# Shaping an antibody interface against a DUF4031 protein

The target is a DUF4031 domain-containing protein from Gemmatimonadota. Its site combines loops, polar strand residues and an arginine-rich helix.

Target sequence: MIVMDRENLLAHGWSHVVSTTDDVAELDAFRERVGAPRAALQLANPRWPHLDLKGAPRDRALASSGIIVVERTRDLIRYVRSARAARR

Starting antibody Fv: VH: QITLKESGPTLVKPTQTLTLTCTVSGFSLTGYNVHWIRQPPGKALEWLGVITYNSKTAYNAAFMSRLTITKDNSKNQVVLTMNNMDPVDTATYYCARSEFDYDPFDYWGQGTLVTVSS VL: DIQMTQSPSSLSASVGDRVTITCKASQDIGYFLAWYQQKPGKAPKLLIYDDSNRFTGVPDRFSGSGYGTDFTFTISSLQPEDIATYFCQQYNSWPTTFGQGTKLEIK

In silico complex, binder last:
Amino acid sequence: MIVMDRENLLAHGWSHVVSTTDDVAELDAFRERVGAPRAALQLANPRWPHLDLKGAPRDRALASSGIIVVERTRDLIRYVRSARAARR
Amino acid sequence: QITLKESGPTLVKPTQTLTLTCTVSGFSLTGYNVHWIRQPPGKALEWLGVITYNSKTAYNAAFMSRLTITKDNSKNQVVLTMNNMDPVDTATYYCARSEFDYDPFDYWGQGTLVTVSS
Amino acid sequence: DIQMTQSPSSLSASVGDRVTITCKASQDIGYFLAWYQQKPGKAPKLLIYDDSNRFTGVPDRFSGSGYGTDFTFTISSLQPEDIATYFCQQYNSWPTTFGQGTKLEIK
């Protein structure tokens, strides 16, 4: 499942995209589908593989069906942590 | 092993500029946020500001006119600059990391005491 | 800013005792609350995050509970190595803020 925040208070105009199953292939397929550059895929923190999106790719992501959009990054973190806990 | 270590002067005169360096190891500055926090003697910790993995900054409004946080990812260094120091700024200064905005600080440096006096 | 009020400010207890520390937020912070242990002259260590989750390597005797404004940190059976100051942090709202700490001593 793809989850995305609408508002990043530390980086206005940016959104994070996370897989609730930590599936990098799902993230990269979504990145390609919304037309984001490869640099959007952030893997340096192995606990939080994610996309950083801005501009037109971000707008296309927000308009995508089958994803969950939360308002703020803290809501994104809450959602993903709850999904990780439920899988234990 | 994840470490953060603060370095810089321990004595600063009033009106001078403080520069502290946080050197990190065991993780990449391109994947984590680094915060500066201080603790005045006998008082609660105060959050100063953050620089994010993608180099965005945010500062506590109480200090933002005097603060700059920068980093060099290749040197594993985060730098705090605080202008116009005053004796009330005497505190132990810490750097600490977090993963995303407003997450708790999972690893801290040991801190460095900065005394501001004539 | 959200003020965090801790109580008690200090306490003294015996090895094996159950210890309880509370934190009260001036506004609803949901569960975005962490607890730290700080020994004299040392860096703070994260014990509990998101109200009730133990950080990696933290012994089971440390626990947290709460939601909204009232939060409780518990040490179920106090050990000699638990001498420290304990403090809470809210990270729901900018700026993140801290309780003033509870100094724990062993009799």

Antibody residues carry HC (heavy chain) or LC (light chain) and are numbered sequentially along each chain; unprefixed residues are the target's. All structures here are computed, so every binding effect is a prediction rather than a measurement. Each step is compared with the baseline, the best design so far, and only improvements carry forward.

## The heavy-chain loops and their neighbors

Step 1 makes the swap HC F100P, replacing a ring that lies against H16, W48, H50 and I77. Predicted affinity falls sharply. The complex cannot be modeled reliably, but proline probably sacrifices packing and may distort the loop.

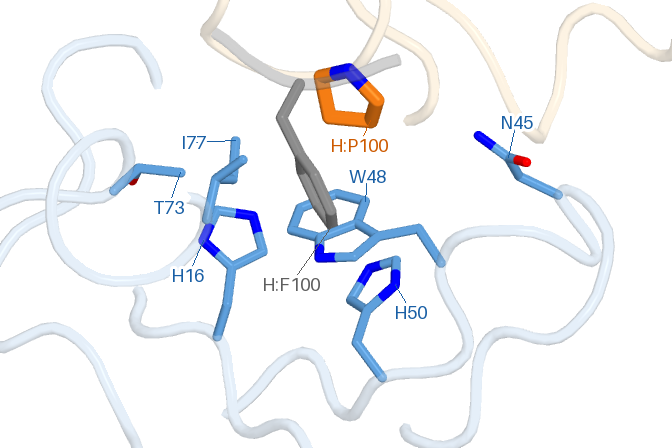
HC F100P, with the old side chain gray, the new one orange, and target residues including H16, W48, H50 and I77 blue. Each close-up shows one of several predicted models, with close polar atoms joined by dashes; a bond that most other predictions lack is treated as absent in the text.

Step 2 pairs HC D101Y with LC Y31D, whose original residues touch L10 and R78, respectively. Predicted affinity rises, and both swaps join the baseline. HC Y101 meets L9, H16 and T73, while LC D31 has no stable partner. Added packing or negative charge near the arginines could be responsible.

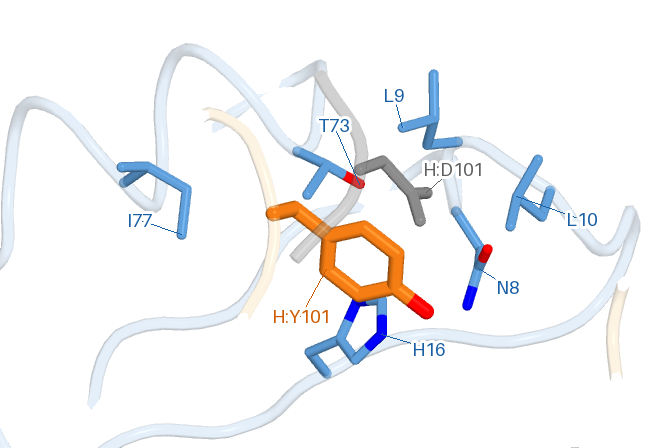
HC D101Y beside target L9, L10, H16 and T73.

Step 3 tries HC G31S and LC W94Y. The glycine backbone hydrogen-bonds to N45, and the tryptophan covers L9 and L10. The result is a steep fall in predicted affinity. HC S31 touches A44, both it and HC Y32 lose their N45 hydrogen bonds, and LC Y94 reaches only L10. Either disruption could be costly.

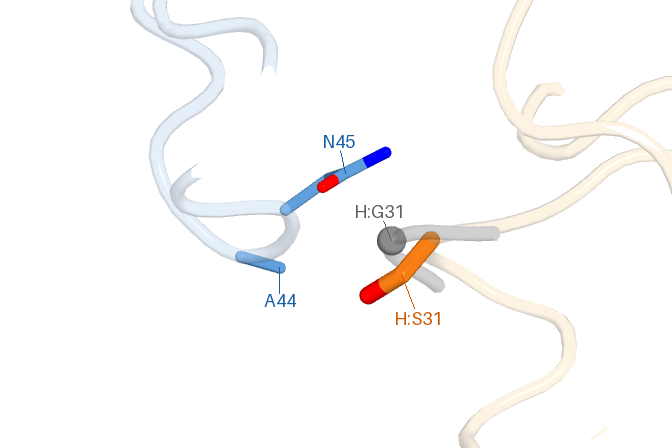
HC G31S beside target A44 and N45.

Step 4 combines HC Y53L and HC S55G. The tyrosine contacts Q42 and hydrogen-bonds to H50 and D52; the serine has no lasting contact. Predicted affinity falls far below the baseline. HC L53 only grazes H50, suggesting that the ring and hydroxyl are missed, though glycine may also loosen the loop.

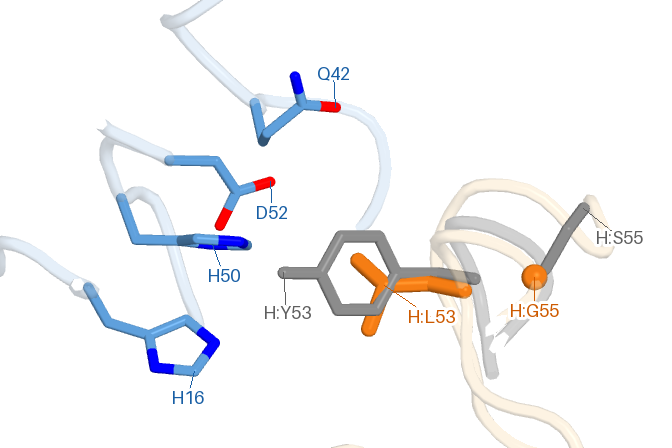
HC Y53L and HC S55G with target H16, Q42, H50 and D52.

In step 5, LC F32Y alters a ring resting on R74 and R78, and LC N53D alters a residue with no regular partner. Predicted affinity falls sharply. LC Y32 keeps only R78, and LC D53 stays unengaged. The added hydroxyl may fit poorly, but neither swap is tested alone.

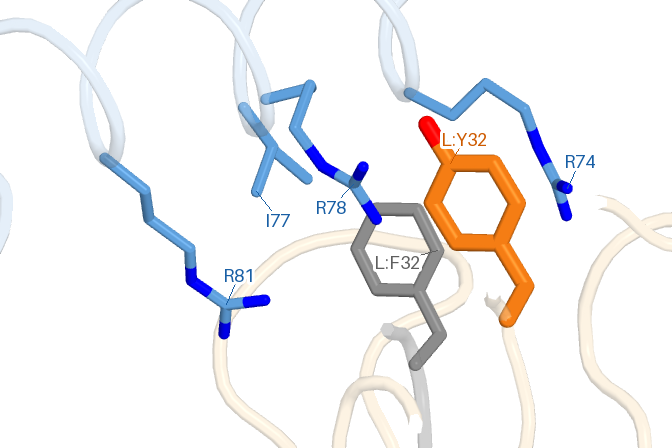
LC F32Y with target R74, I77, R78 and R81.

Step 6, HC F100L, revisits the ring among H16, W48, H50 and I77. There is a large fall in predicted affinity. Leucine holds W48 and I77 but loses both histidines, so this pocket seems to need a broad aromatic face as well as hydrophobicity.

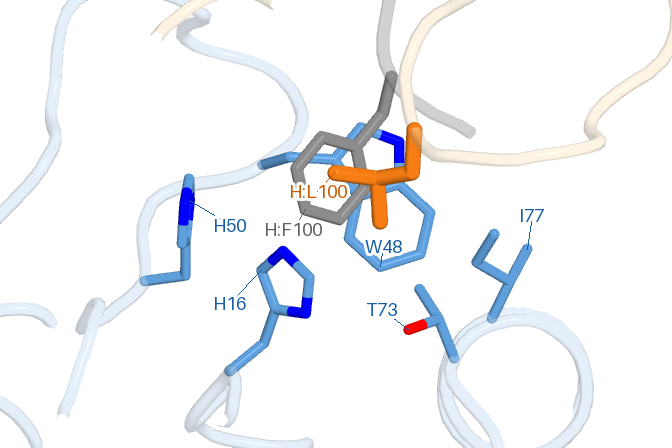
HC F100L among target H16, W48, H50 and I77.

Step 7 replaces the same ring through HC F100R and adds HC G31I at the glycine bonded to N45. Predicted affinity falls steeply. No dependable model of the complex emerges, although burying a charge and crowding the glycine's position are plausible causes.

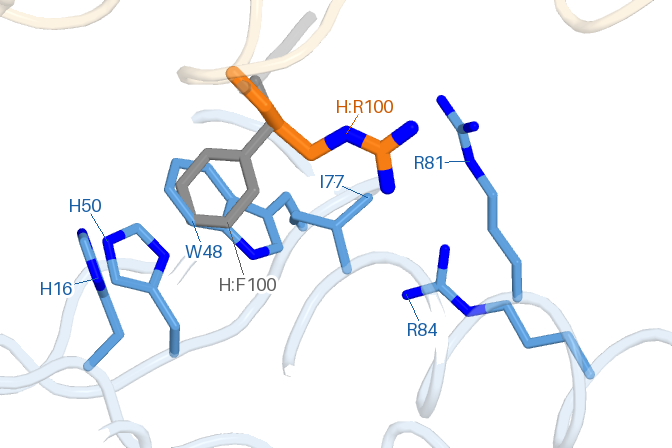
HC F100R with target H16, W48, H50, I77 and R81.

## Along the helix and its surroundings

Step 8, HC D103Q, replaces an aspartate that forms a salt bridge with R81. Predicted affinity rises, and the swap is kept. Glutamine only brushes W48 and I77, while LC D31 now pairs with R81. With light-chain acids serving that arginine, a neutral residue here may be easier to bury.

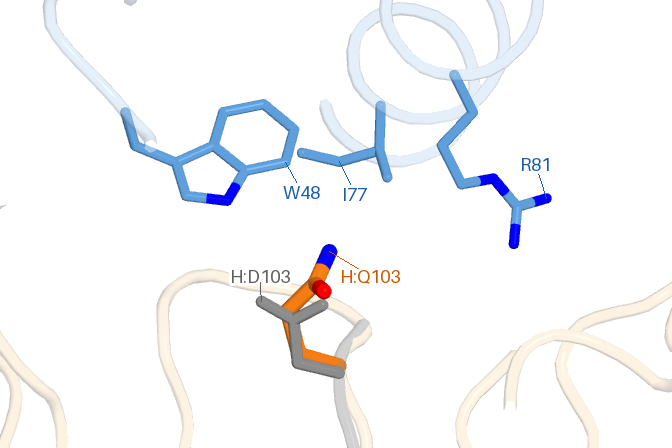
HC D103Q near target W48, I77 and R81.

Step 9 introduces LC D31W and LC F32W. The aspartate forms salt bridges with R78 and R81, and the phenylalanine spans R74, I77, R78 and R81. Predicted affinity falls by a wide margin. LC W31 merely rests on R81, and LC W32 loses R74. Lost charge pairing is a likely cause, perhaps compounded by adjacent bulky rings.

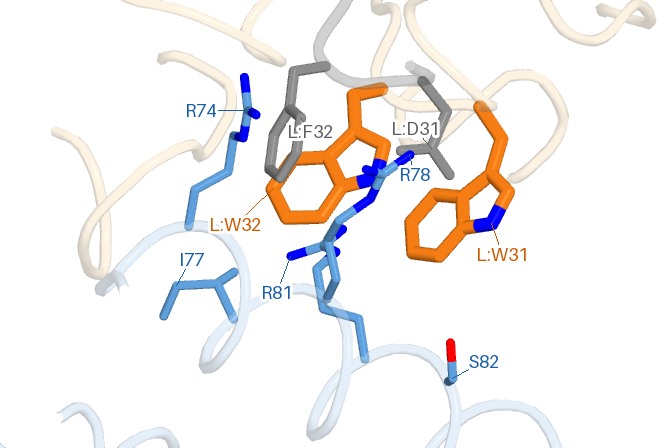
LC D31W and LC F32W with target R74, I77, R78 and R81.

Step 10 joins HC A58G, at a residue grazing L10, with LC N92Y, at one that hydrogen-bonds to R74. Predicted affinity is essentially unchanged, so the baseline stands. HC G58 still grazes L10. LC Y92 loses the side-chain bond but keeps the backbone bond and packing, which apparently suffice.

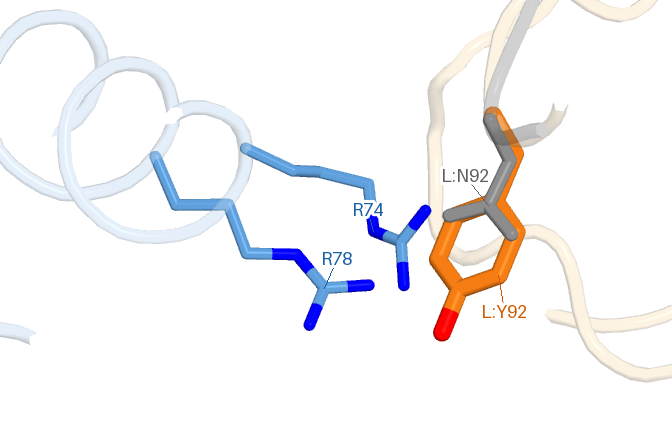
LC N92Y beside target R74 and R78.

Step 11 tests HC Y101F, at the ring touching L10, H16 and T73, with LC F32L, at the ring spanning the helix. Predicted affinity falls sharply. HC F101 retains its partners, whereas LC L32 loses I77 and R81. This points toward reduced helix coverage, without excluding a cost from the missing hydroxyl.

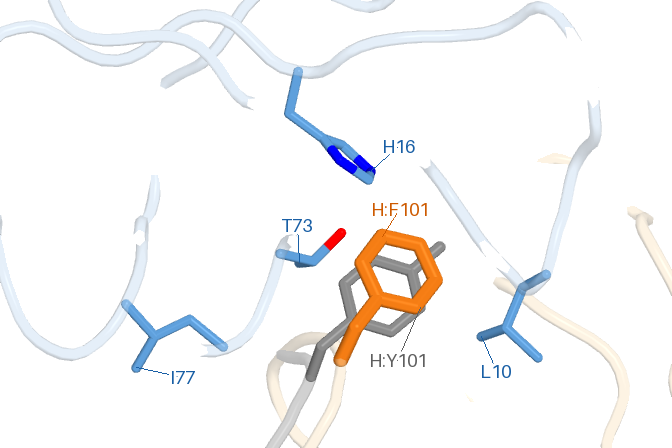
HC Y101F with target L10, H16 and T73.

## Across the target's loops and helix

Step 12 makes HC G31Y and HC A58G, where the old residues bond to N45 and skim L10, respectively. Predicted affinity falls. HC G58 still skims L10, but HC Y31 meets A44, hydrogen bonds to N45 disappear, and HC Y53 loses packing against Q42 and H50. A side chain at HC 31 may displace neighboring contacts.

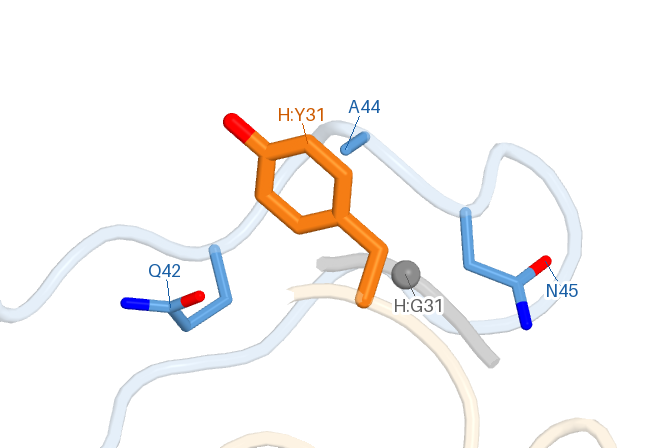
HC G31Y near target Q42, A44 and N45.

In step 13, HC Y102M replaces a ring lying across T73, R74 and I77. This brings a fall in predicted affinity. Methionine misses T73, and LC N92 loses a hydrogen bond to R74. A flexible chain probably covers this patch less well than a ring.

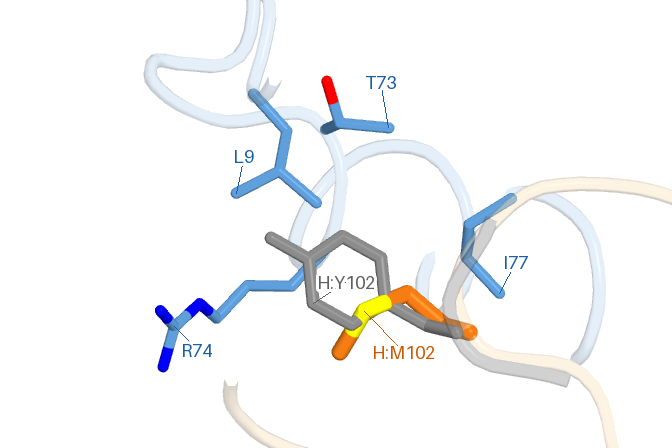
HC Y102M with target T73, R74 and I77.

Step 14 pairs HC K56Y with LC N92D. The lysine lies along L10 and A11, and the asparagine bonds to R74. Predicted affinity holds roughly level, and neither swap is kept. HC Y56 adds a hydrogen bond to W14, while LC D92 trades hydrogen bonds for a salt bridge with R74. Gains and losses may cancel.

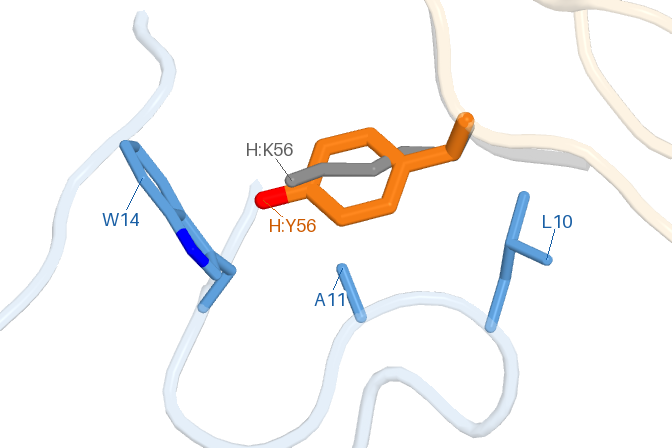
HC K56Y beside target L10, A11 and W14.

Step 15 changes that lysine on L10 and A11 through HC K56F, while HC Y101D removes the ring touching L10, H16 and T73. Predicted affinity rises, making this the baseline. HC F56 lies against A11 and W14, HC D101 keeps only T73, and HC F100 regains H16. Aromatic packing on W14 or more room for HC F100 could explain the gain.

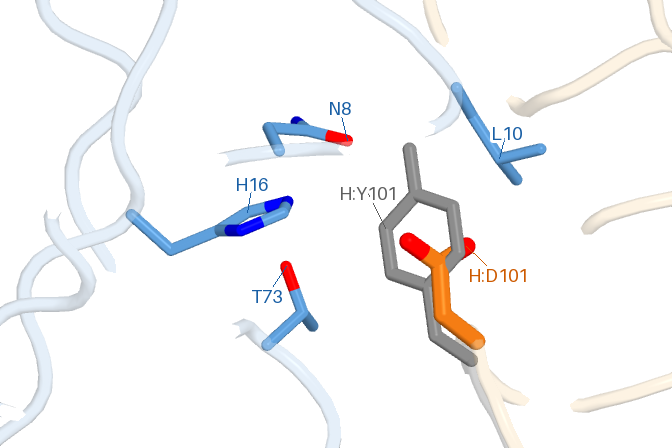
HC Y101D with target L10, H16 and T73.

Step 16 applies HC G31H to a glycine now only lightly touching A44 and N45. Predicted affinity falls. Histidine presses on A44, HC Y53 loses packing against Q42 and H50, and LC D31 loses its R78 salt bridge. This lone swap supports the inference that HC 31 has little room.

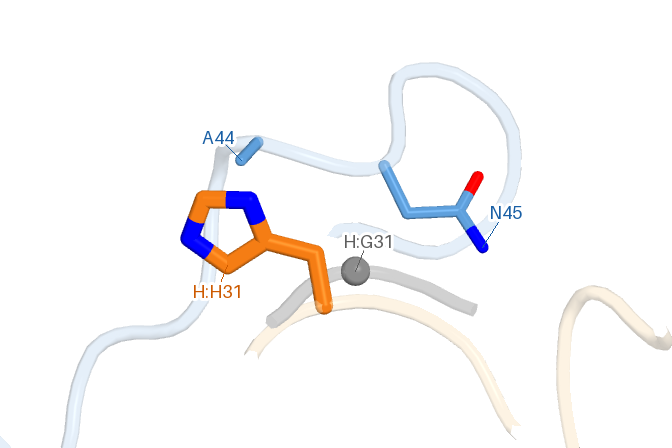
HC G31H beside target A44 and N45.

Step 17 tries LC F32W alone, at the ring covering R74, I77, R78 and R81. Predicted affinity barely moves, and phenylalanine stays. Tryptophan preserves those contacts, suggesting that step 9 suffered from LC D31W or from the combination, although the baselines differ.

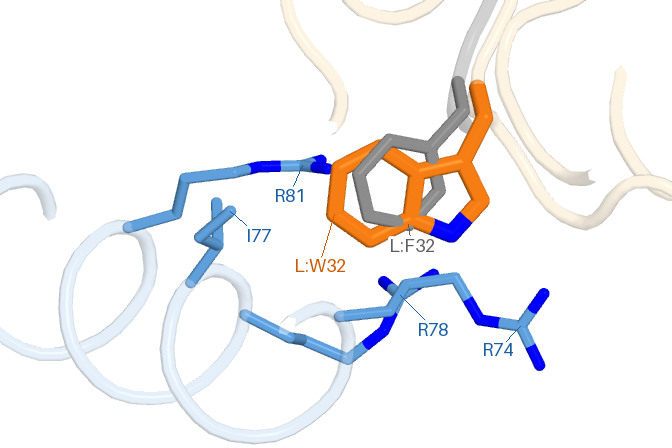
LC F32W with target R74, I77, R78 and R81.

Step 18, LC G30Q, adds a side chain where glycine just brushes R78. Predicted affinity stays about the same, and the baseline is retained. Glutamine lies against R78 and hydrogen-bonds to it, so the contacts alone do not explain the lack of gain.

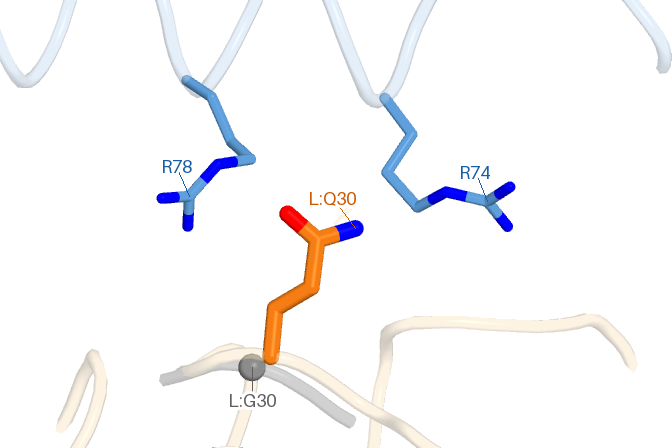
LC G30Q near target R74 and R78.

## The interface as a whole

The best design comes from step 15, with predicted affinity far above the start. It carries HC K56F, HC D103Q and LC Y31D, while HC 101 has returned to aspartate.

Final sequence: VH: QITLKESGPTLVKPTQTLTLTCTVSGFSLTGYNVHWIRQPPGKALEWLGVITYNSFTAYNAAFMSRLTITKDNSKNQVVLTMNNMDPVDTATYYCARSEFDYQPFDYWGQGTLVTVSS VL: DIQMTQSPSSLSASVGDRVTITCKASQDIGDFLAWYQQKPGKAPKLLIYDDSNRFTGVPDRFSGSGYGTDFTFTISSLQPEDIATYFCQQYNSWPTTFGQGTKLEIK

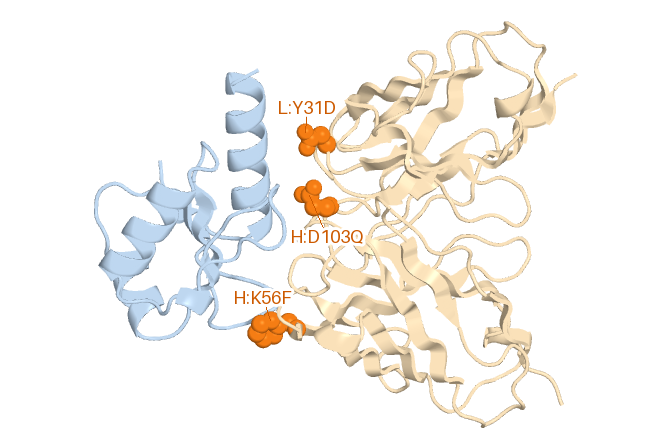
The final complex, with the target pale blue, the binder pale orange and side chains that differ from the start as orange spheres.

The predictions favor an aromatic core: HC F100 among H16, W48, H50 and I77, HC Y102 on the helix, and HC Y53 bonding to H50 and D52. LC 32 suits phenylalanine or tryptophan. Around this core, the favored design places HC F56 against W14, keeps HC 103 neutral, and matches acids to arginines: LC D31 to R78 and R81, LC D50 to R81, and HC E99 to R47. Support for HC Y53, HC F56 and LC D31 comes from paired swaps, and LC D50 and HC E99 are never varied.

The predictions also favor glycine at HC 31, beside A44 and N45, while LC 30 and LC 92 appear tolerant. They argue against replacing the core rings with nonaromatic side chains, or trading the LC 31 acid for bulk.